Q: The target is the pyridoxal phosphate homeostasis protein from Bacillota: MTEKSLNETEQEYAERMRDLEENLKVVRAKIEEAAVKSGRSPEEITLLAATKTVPVPVINRAIELGVSHIGENRVQELCDKLPLLSPCDRQFIGHLQTNKVKFLIGQVSLIQSVDNEKLAKEISRLSLQNKTTTNVLIEVNIGHEENKSGVLPEKLSELLEKVSCMPGISVRGLMAIPPVCDRPEDAMPYFSRMREYYVDIKAKRMDNILMDYLSMGMSSDYAQAILCGANMVRVGSSLFGPRKYQIL

The starting design is a 68-residue minibinder: GLTRDEEFDRRLRAQLAGRNPESKRVLRREAARVRDKRLSVDQLFRFLKAALAVHIAARRLRRRRRRR

Predicted structure:
Amino acid sequence: MTEKSLNETEQEYAERMRDLEENLKVVRAKIEEAAVKSGRSPEEITLLAATKTVPVPVINRAIELGVSHIGENRVQELCDKLPLLSPCDRQFIGHLQTNKVKFLIGQVSLIQSVDNEKLAKEISRLSLQNKTTTNVLIEVNIGHEENKSGVLPEKLSELLEKVSCMPGISVRGLMAIPPVCDRPEDAMPYFSRMREYYVDIKAKRMDNILMDYLSMGMSSDYAQAILCGANMVRVGSSLFGPRKYQIL
Amino acid sequence: GLTRDEEFDRRLRAQLAGRNPESKRVLRREAARVRDKRLSVDQLFRFLKAALAVHIAARRLRRRRRRR
């Protein structure tokens, strides 16, 4: 267990919690509004709390307030938190190196960041060794950004065909993080393109491929993502406030 | 020396001493949930202290809202 998650002072906890309950009400209200505008009920949208850098006691408070899904970005941080986390749906949403897959099998309900065959094969192999099936989303590099994670859109079908043949791994949808935009609405062309891929793949009804989730939208743009078809949004700073930064 | 369970119980009694009933309830609930986790007693009690601090902060926030 990491010392970082347990060494915060009462003042630091108060800072991370200051507006948590009100922030959750605001985020839920915005999700509800966007869902209704998109012709869906609020229950069709999953709020996932992005908990990177958030200490476990604050996460547990969020769970007490009704957060049911959390996502972690770093394997070591997740592993350090797991023993102390209150019951909830735990997912992995960050970049995943193949040598760290072993720490996630059996520990999370969903890995959202699968973007290549080598990673999928390792998940498959380890899942079979542990007599389980691991649910994943395929992360798409929707903005074609050279130094970013995600399979390129033109390679998405090829990757899906390969993964559909792998035992022990089950594709449950798509994930994207669009390029940084000045305004939330500027991300909507990317979200709409992701929706098109989602619908097209769902219509193919491939074995071992279920399009249950379209995971896109974060603190700055989750309402826009929902309007464009997202059914899972990953909210961090809008719940927990901005992260503390070292002064260099 | 003390077994792990004996050390845990000793420290829990110390943490409960002088606490109001709501704080005792939080500490007992969280202690029961985590006592069997594969963590040292020191790590567990750092967590229990932090959990109580979060409870106290949340209580202060609720009191402020009621007074509005």

Where do they meet?

A: Every structure and outcome here is a prediction, and none rests on a binding measurement. The binder's third helix lies across target E10, Y13, M17, R18, P57 and R61, ending in a salt bridge from binder R65 to target E21. Binder V34, K37, L39 and F47 gather around target P83 and L84.

Q: What happens with R33Q and A51K?

A: Predicted affinity falls, and the variant has no reliable placement. Binder R33 originally hydrogen-bonds to the backbone of target L84 and L85, while A51 grazes target P57. Glutamine may be too short, or lysine too bulky.

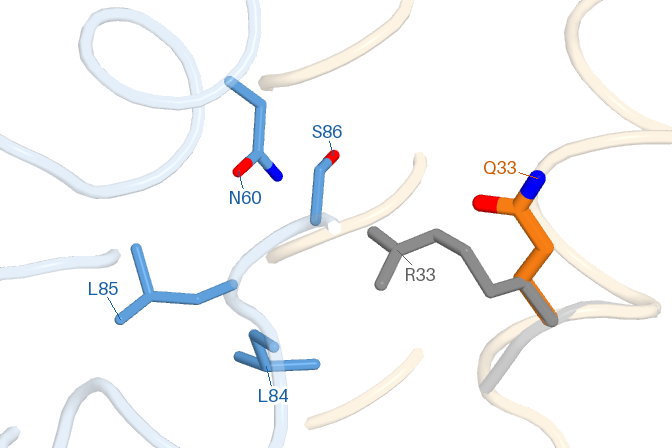
R33Q is overlaid on the earlier pose near target L84 and L85, with the old side chain gray, the new orange and the target blue. Only one of the repeated predictions is pictured each time, with dashes for its possible hydrogen bonds; only those that persist from model to model count as bonds in the text.

Q: And A50N with A53D?

A: They are predicted to weaken binding. In the incumbent, the best design so far, binder A50 rests against target Y13 and P57, and A53 against E10. The new arrangement is uncertain, but aspartate could repel that glutamate.

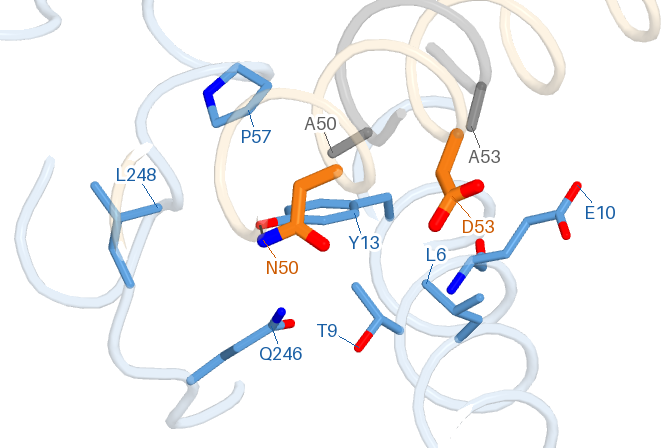
A50N and A53D appear with target E10, Y13 and P57.

Q: What about V54E and A58N?

A: Predicted affinity falls sharply, with no dependable pose. Binder V54 sits among target Y13, M17, P57 and R61, and A58 brushes M17 and R61. Burying polar groups on this largely nonpolar patch is probably costly.

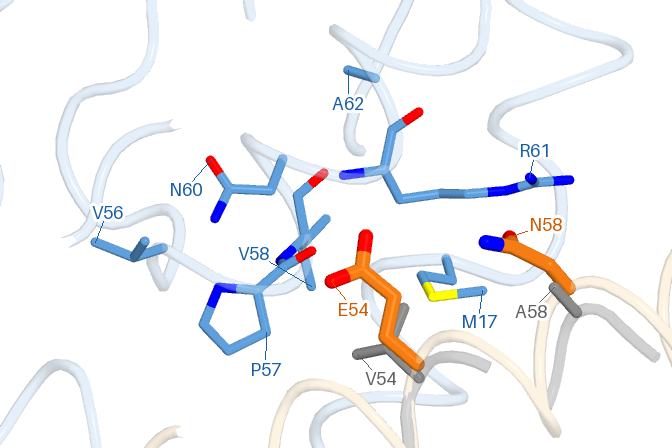
V54E and A58N are overlaid on the earlier pose near target M17, P57 and R61.

Q: How do R33Y and R46A fare?

A: This pair is predicted to weaken binding, and its position on the target is unclear. Binder R46 has no lasting contact to lose. Giving up R33's backbone hydrogen bonds may matter, though neither replacement of R33 comes alone.

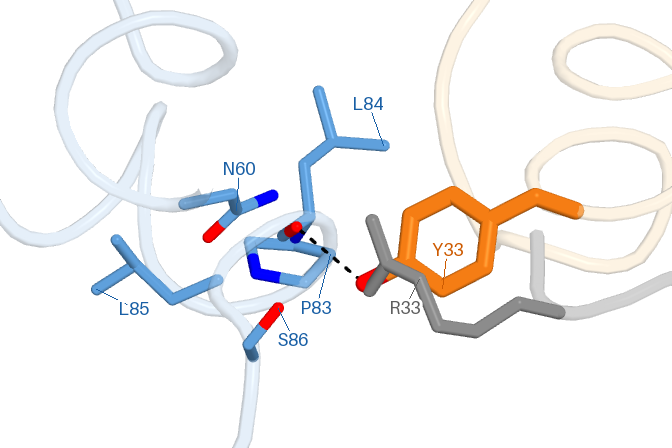
R33Y is shown with target P83, L84 and L85.

Q: What do Q43Y and A58V do?

A: Predicted affinity rises, making this the incumbent. Binder Q43 holds no stable contact, whereas tyrosine reaches target E3, L6 and L84. Valine at 58 firms up the light touch on target M17 and R61. Both plausibly bury more surface, outweighing the lost contacts from binder R33 to target L85 and binder V54 to target R61.

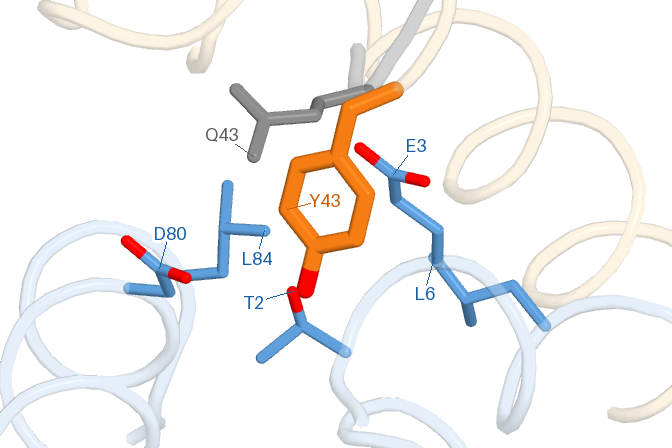
Q43Y appears near target E3, L6 and L84, with the old binder laid onto the new pose.

Q: And E30A with A50Q?

A: The pair is predicted to strengthen binding and is kept. Binder position 30 stays off the target. A50 now touches only target Y13, while glutamine also spans P55 and P57, so its reach may help. Binder Y43 also trades its contact with target E3 for a hydrogen bond to the D80 backbone.

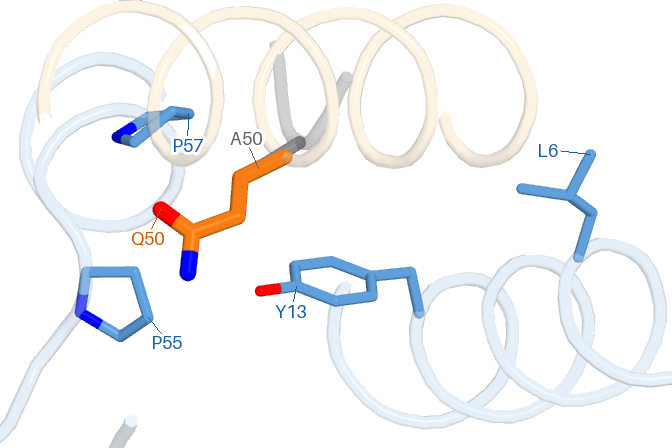
A50Q is drawn with target Y13, P55 and P57.

Q: What about R19F and K37L?

A: Predicted affinity falls steeply, and no trustworthy pose emerges. Binder R19 skims target L6, and K37 leans on P83. Both are loop residues, where swapping charge for greasy side chains might disturb the binder's shape.

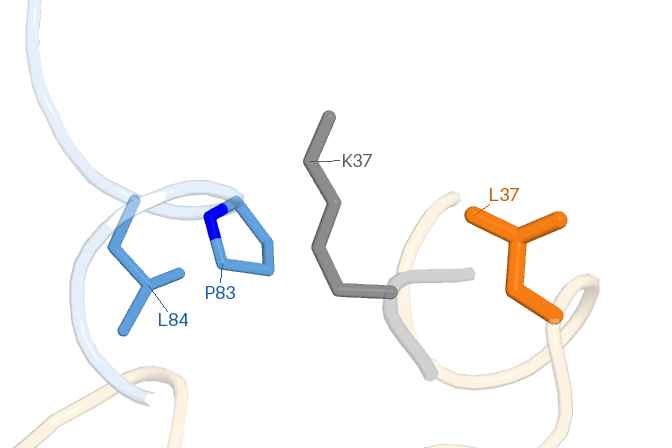
K37L is overlaid on the earlier pose beside target P83 and L84.

Q: How does L39R with F47W compare?

A: It is predicted to weaken binding greatly. Binder L39 lies against target D80, P83 and L84. Arginine gains a salt bridge to D80 and hydrogen bonds to the C79 and D80 backbone, but leaves L84. Tryptophan keeps F47's partners, target V56, P57 and L84. Exposed polar bonds may not repay the lost hydrophobic contact, or the larger ring may fit poorly.

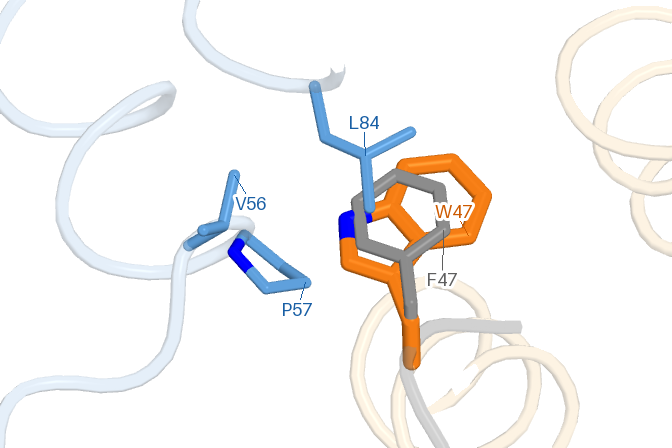
F47W is shown with target V56, P57 and L84.

Q: And V26F with K49R?

A: Predicted affinity rises, and the incumbent takes both. Neither new residue engages the target steadily, and binder K49's faint contact with target M1 disappears. The effect may be indirect: binder R19 gains a salt bridge to target E10 and A53 settles against it, although Y43 loses its hydrogen bond.

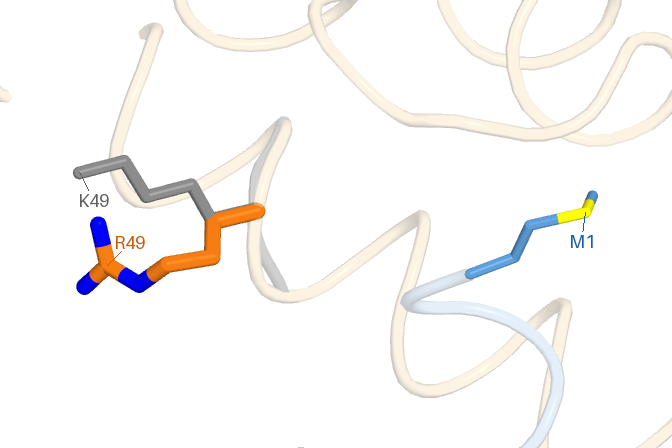
K49R appears with target M1.

Q: What comes of V58D and R65L?

A: They are predicted to weaken binding substantially. Aspartate turns binder V58's packing against target R61 into a salt bridge, but leucine forfeits R65's bridge to target E21. Binder L61 also loses target M17 and R18, suggesting that this end of the helix loosens.

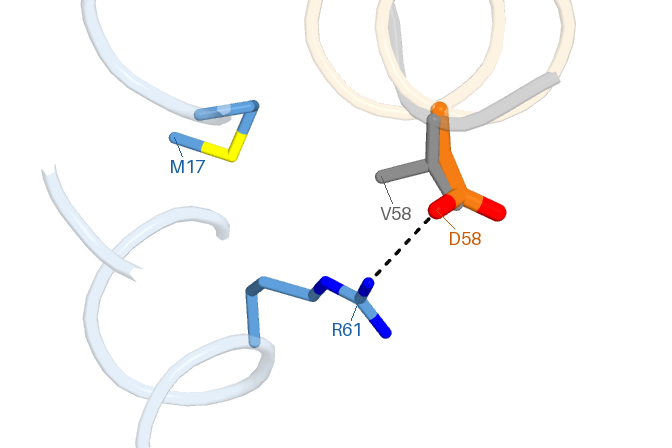
V58D is drawn with target M17 and R61.

Q: What about Y43F and V54A?

A: Predicted affinity falls a long way. Phenylalanine retains binder Y43's contacts with target D80 and L84. Alanine keeps only Y13 of V54's target partners, giving up M17 and P57 and probably leaving a gap. Binder I56 also loses target E10.

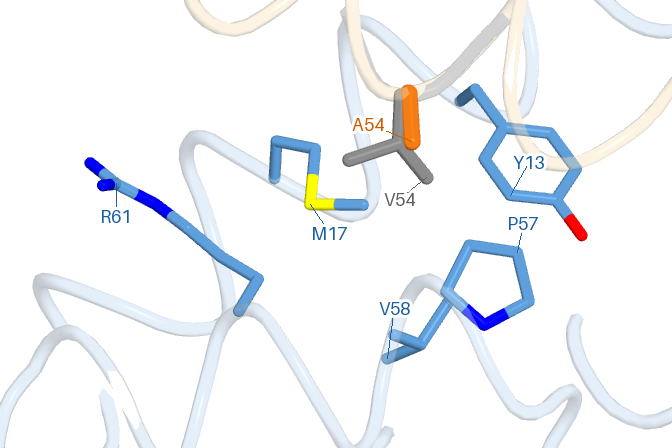
V54A is shown with target Y13, M17 and P57.

Q: And Y43F with L44V?

A: Predicted affinity is about unchanged, so the incumbent stays. The ring still meets target D80 and L84, while valine drops binder L44's marginal contact with L84. The tyrosine hydroxyl seems dispensable, which points to V54A as the likely problem in the previous variant.

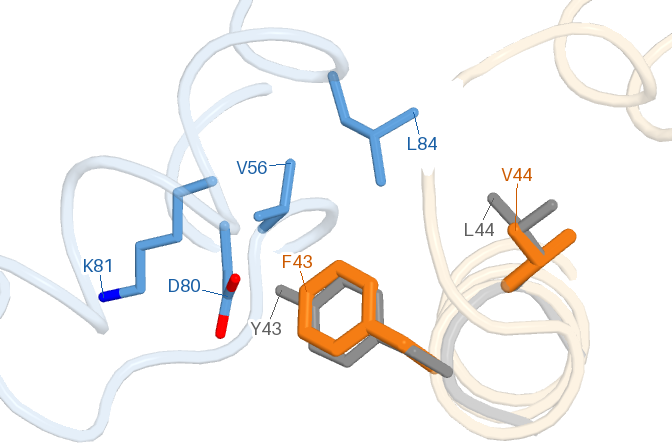
Y43F and L44V appear with target D80, K81 and L84.

Q: How do N20S and R29Q fare?

A: They are predicted to strengthen binding and are carried forward. Neither original binder residue has a steady partner, and afterwards serine only brushes target T2. The contacts do not explain the gain.

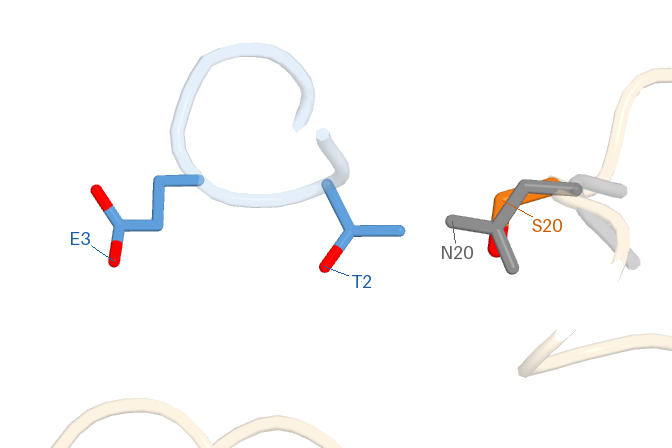
N20S is drawn with target T2 and E3.

Q: What do Y43L and A57L do?

A: Predicted affinity falls heavily. Leucine at binder 43 keeps target D80 but misses L84, which both aromatic rings reach. Leucine at 57 meets target A14 and M17, as alanine does, but its bulk may prop the helix away, since binder L61 loses target M17 and R18.

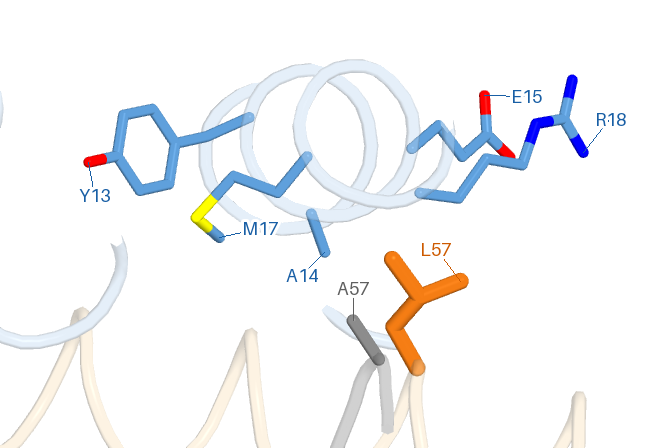
A57L is shown with target A14, M17 and R18.

Q: And V54P with I56M?

A: The variant is predicted to weaken binding severely and cannot be placed with confidence. In the incumbent, binder V54 covers target Y13, M17 and P57, and I56 touches E10. Proline lacks a backbone NH and could distort the helix at the center of the interface.

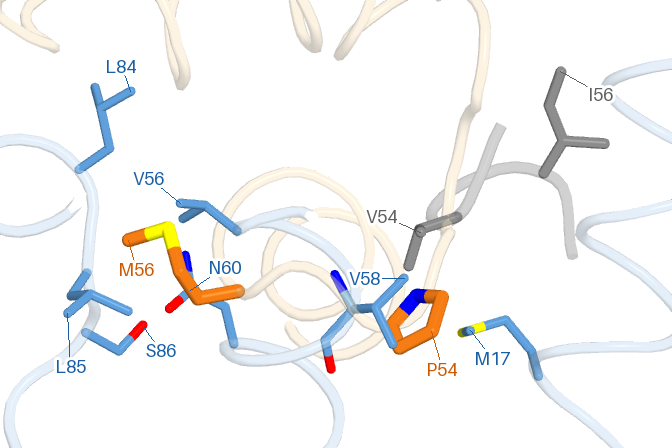
V54P and I56M are overlaid on the earlier pose, with target M17, V56 and L84.

Q: What about A51V and R67S?

A: Predicted affinity falls considerably. Binder 51 contacts target P57 as either residue, and 67 stays clear of the target, so the contacts offer no explanation. Valine might crowd a tight spot or suit the helix less well.

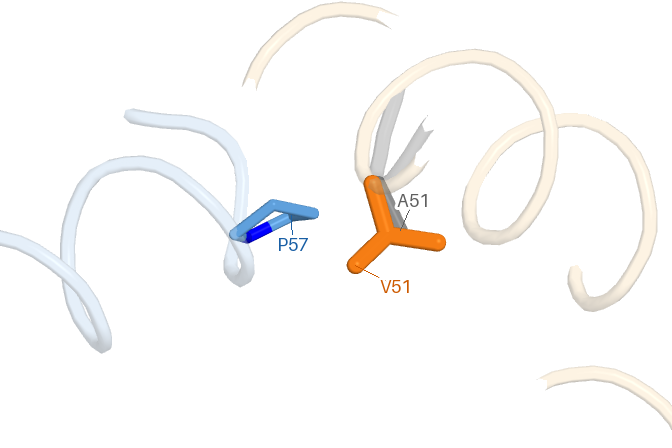
A51V appears beside target P57.

Q: Which design is best overall?

A: The incumbent, with N20S, V26F, R29Q, E30A, Q43Y, K49R, A50Q and A58V. Its predicted affinity is far above the start's, and its interface is modelled with confidence. Its sequence is: GLTRDEEFDRRLRAQLAGRSPESKRFLRQAAARVRDKRLSVDYLFRFLRQALAVHIAVRRLRRRRRRR

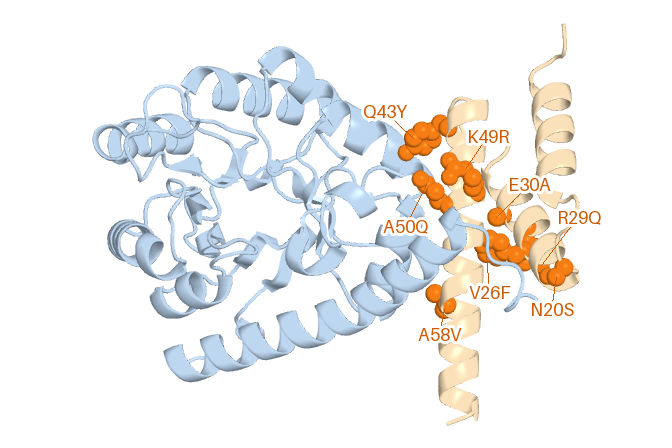
The final complex shows the target in pale blue, the binder in pale orange and the changed side chains as orange spheres.

Q: What does this target want from a binder?

A: The predictions favor nonpolar cover for two patches. Around target L84, that means binder V34, L39, F47 and an aromatic ring at 43. Across target Y13, M17 and P57, it means valine at binder 54, flanked by Q50, V58, L61 and small alanines at 51, 53 and 57. At the edges, they favor keeping the salt bridges from binder R19 to target E10 and binder R65 to target E21.

They disfavor charge, proline or a smaller side chain at binder 54, extra bulk at 51 or 57, and trading hydrophobic contact for a salt bridge at 39 or 58. Because the edits come in pairs, these single-position preferences remain inferences.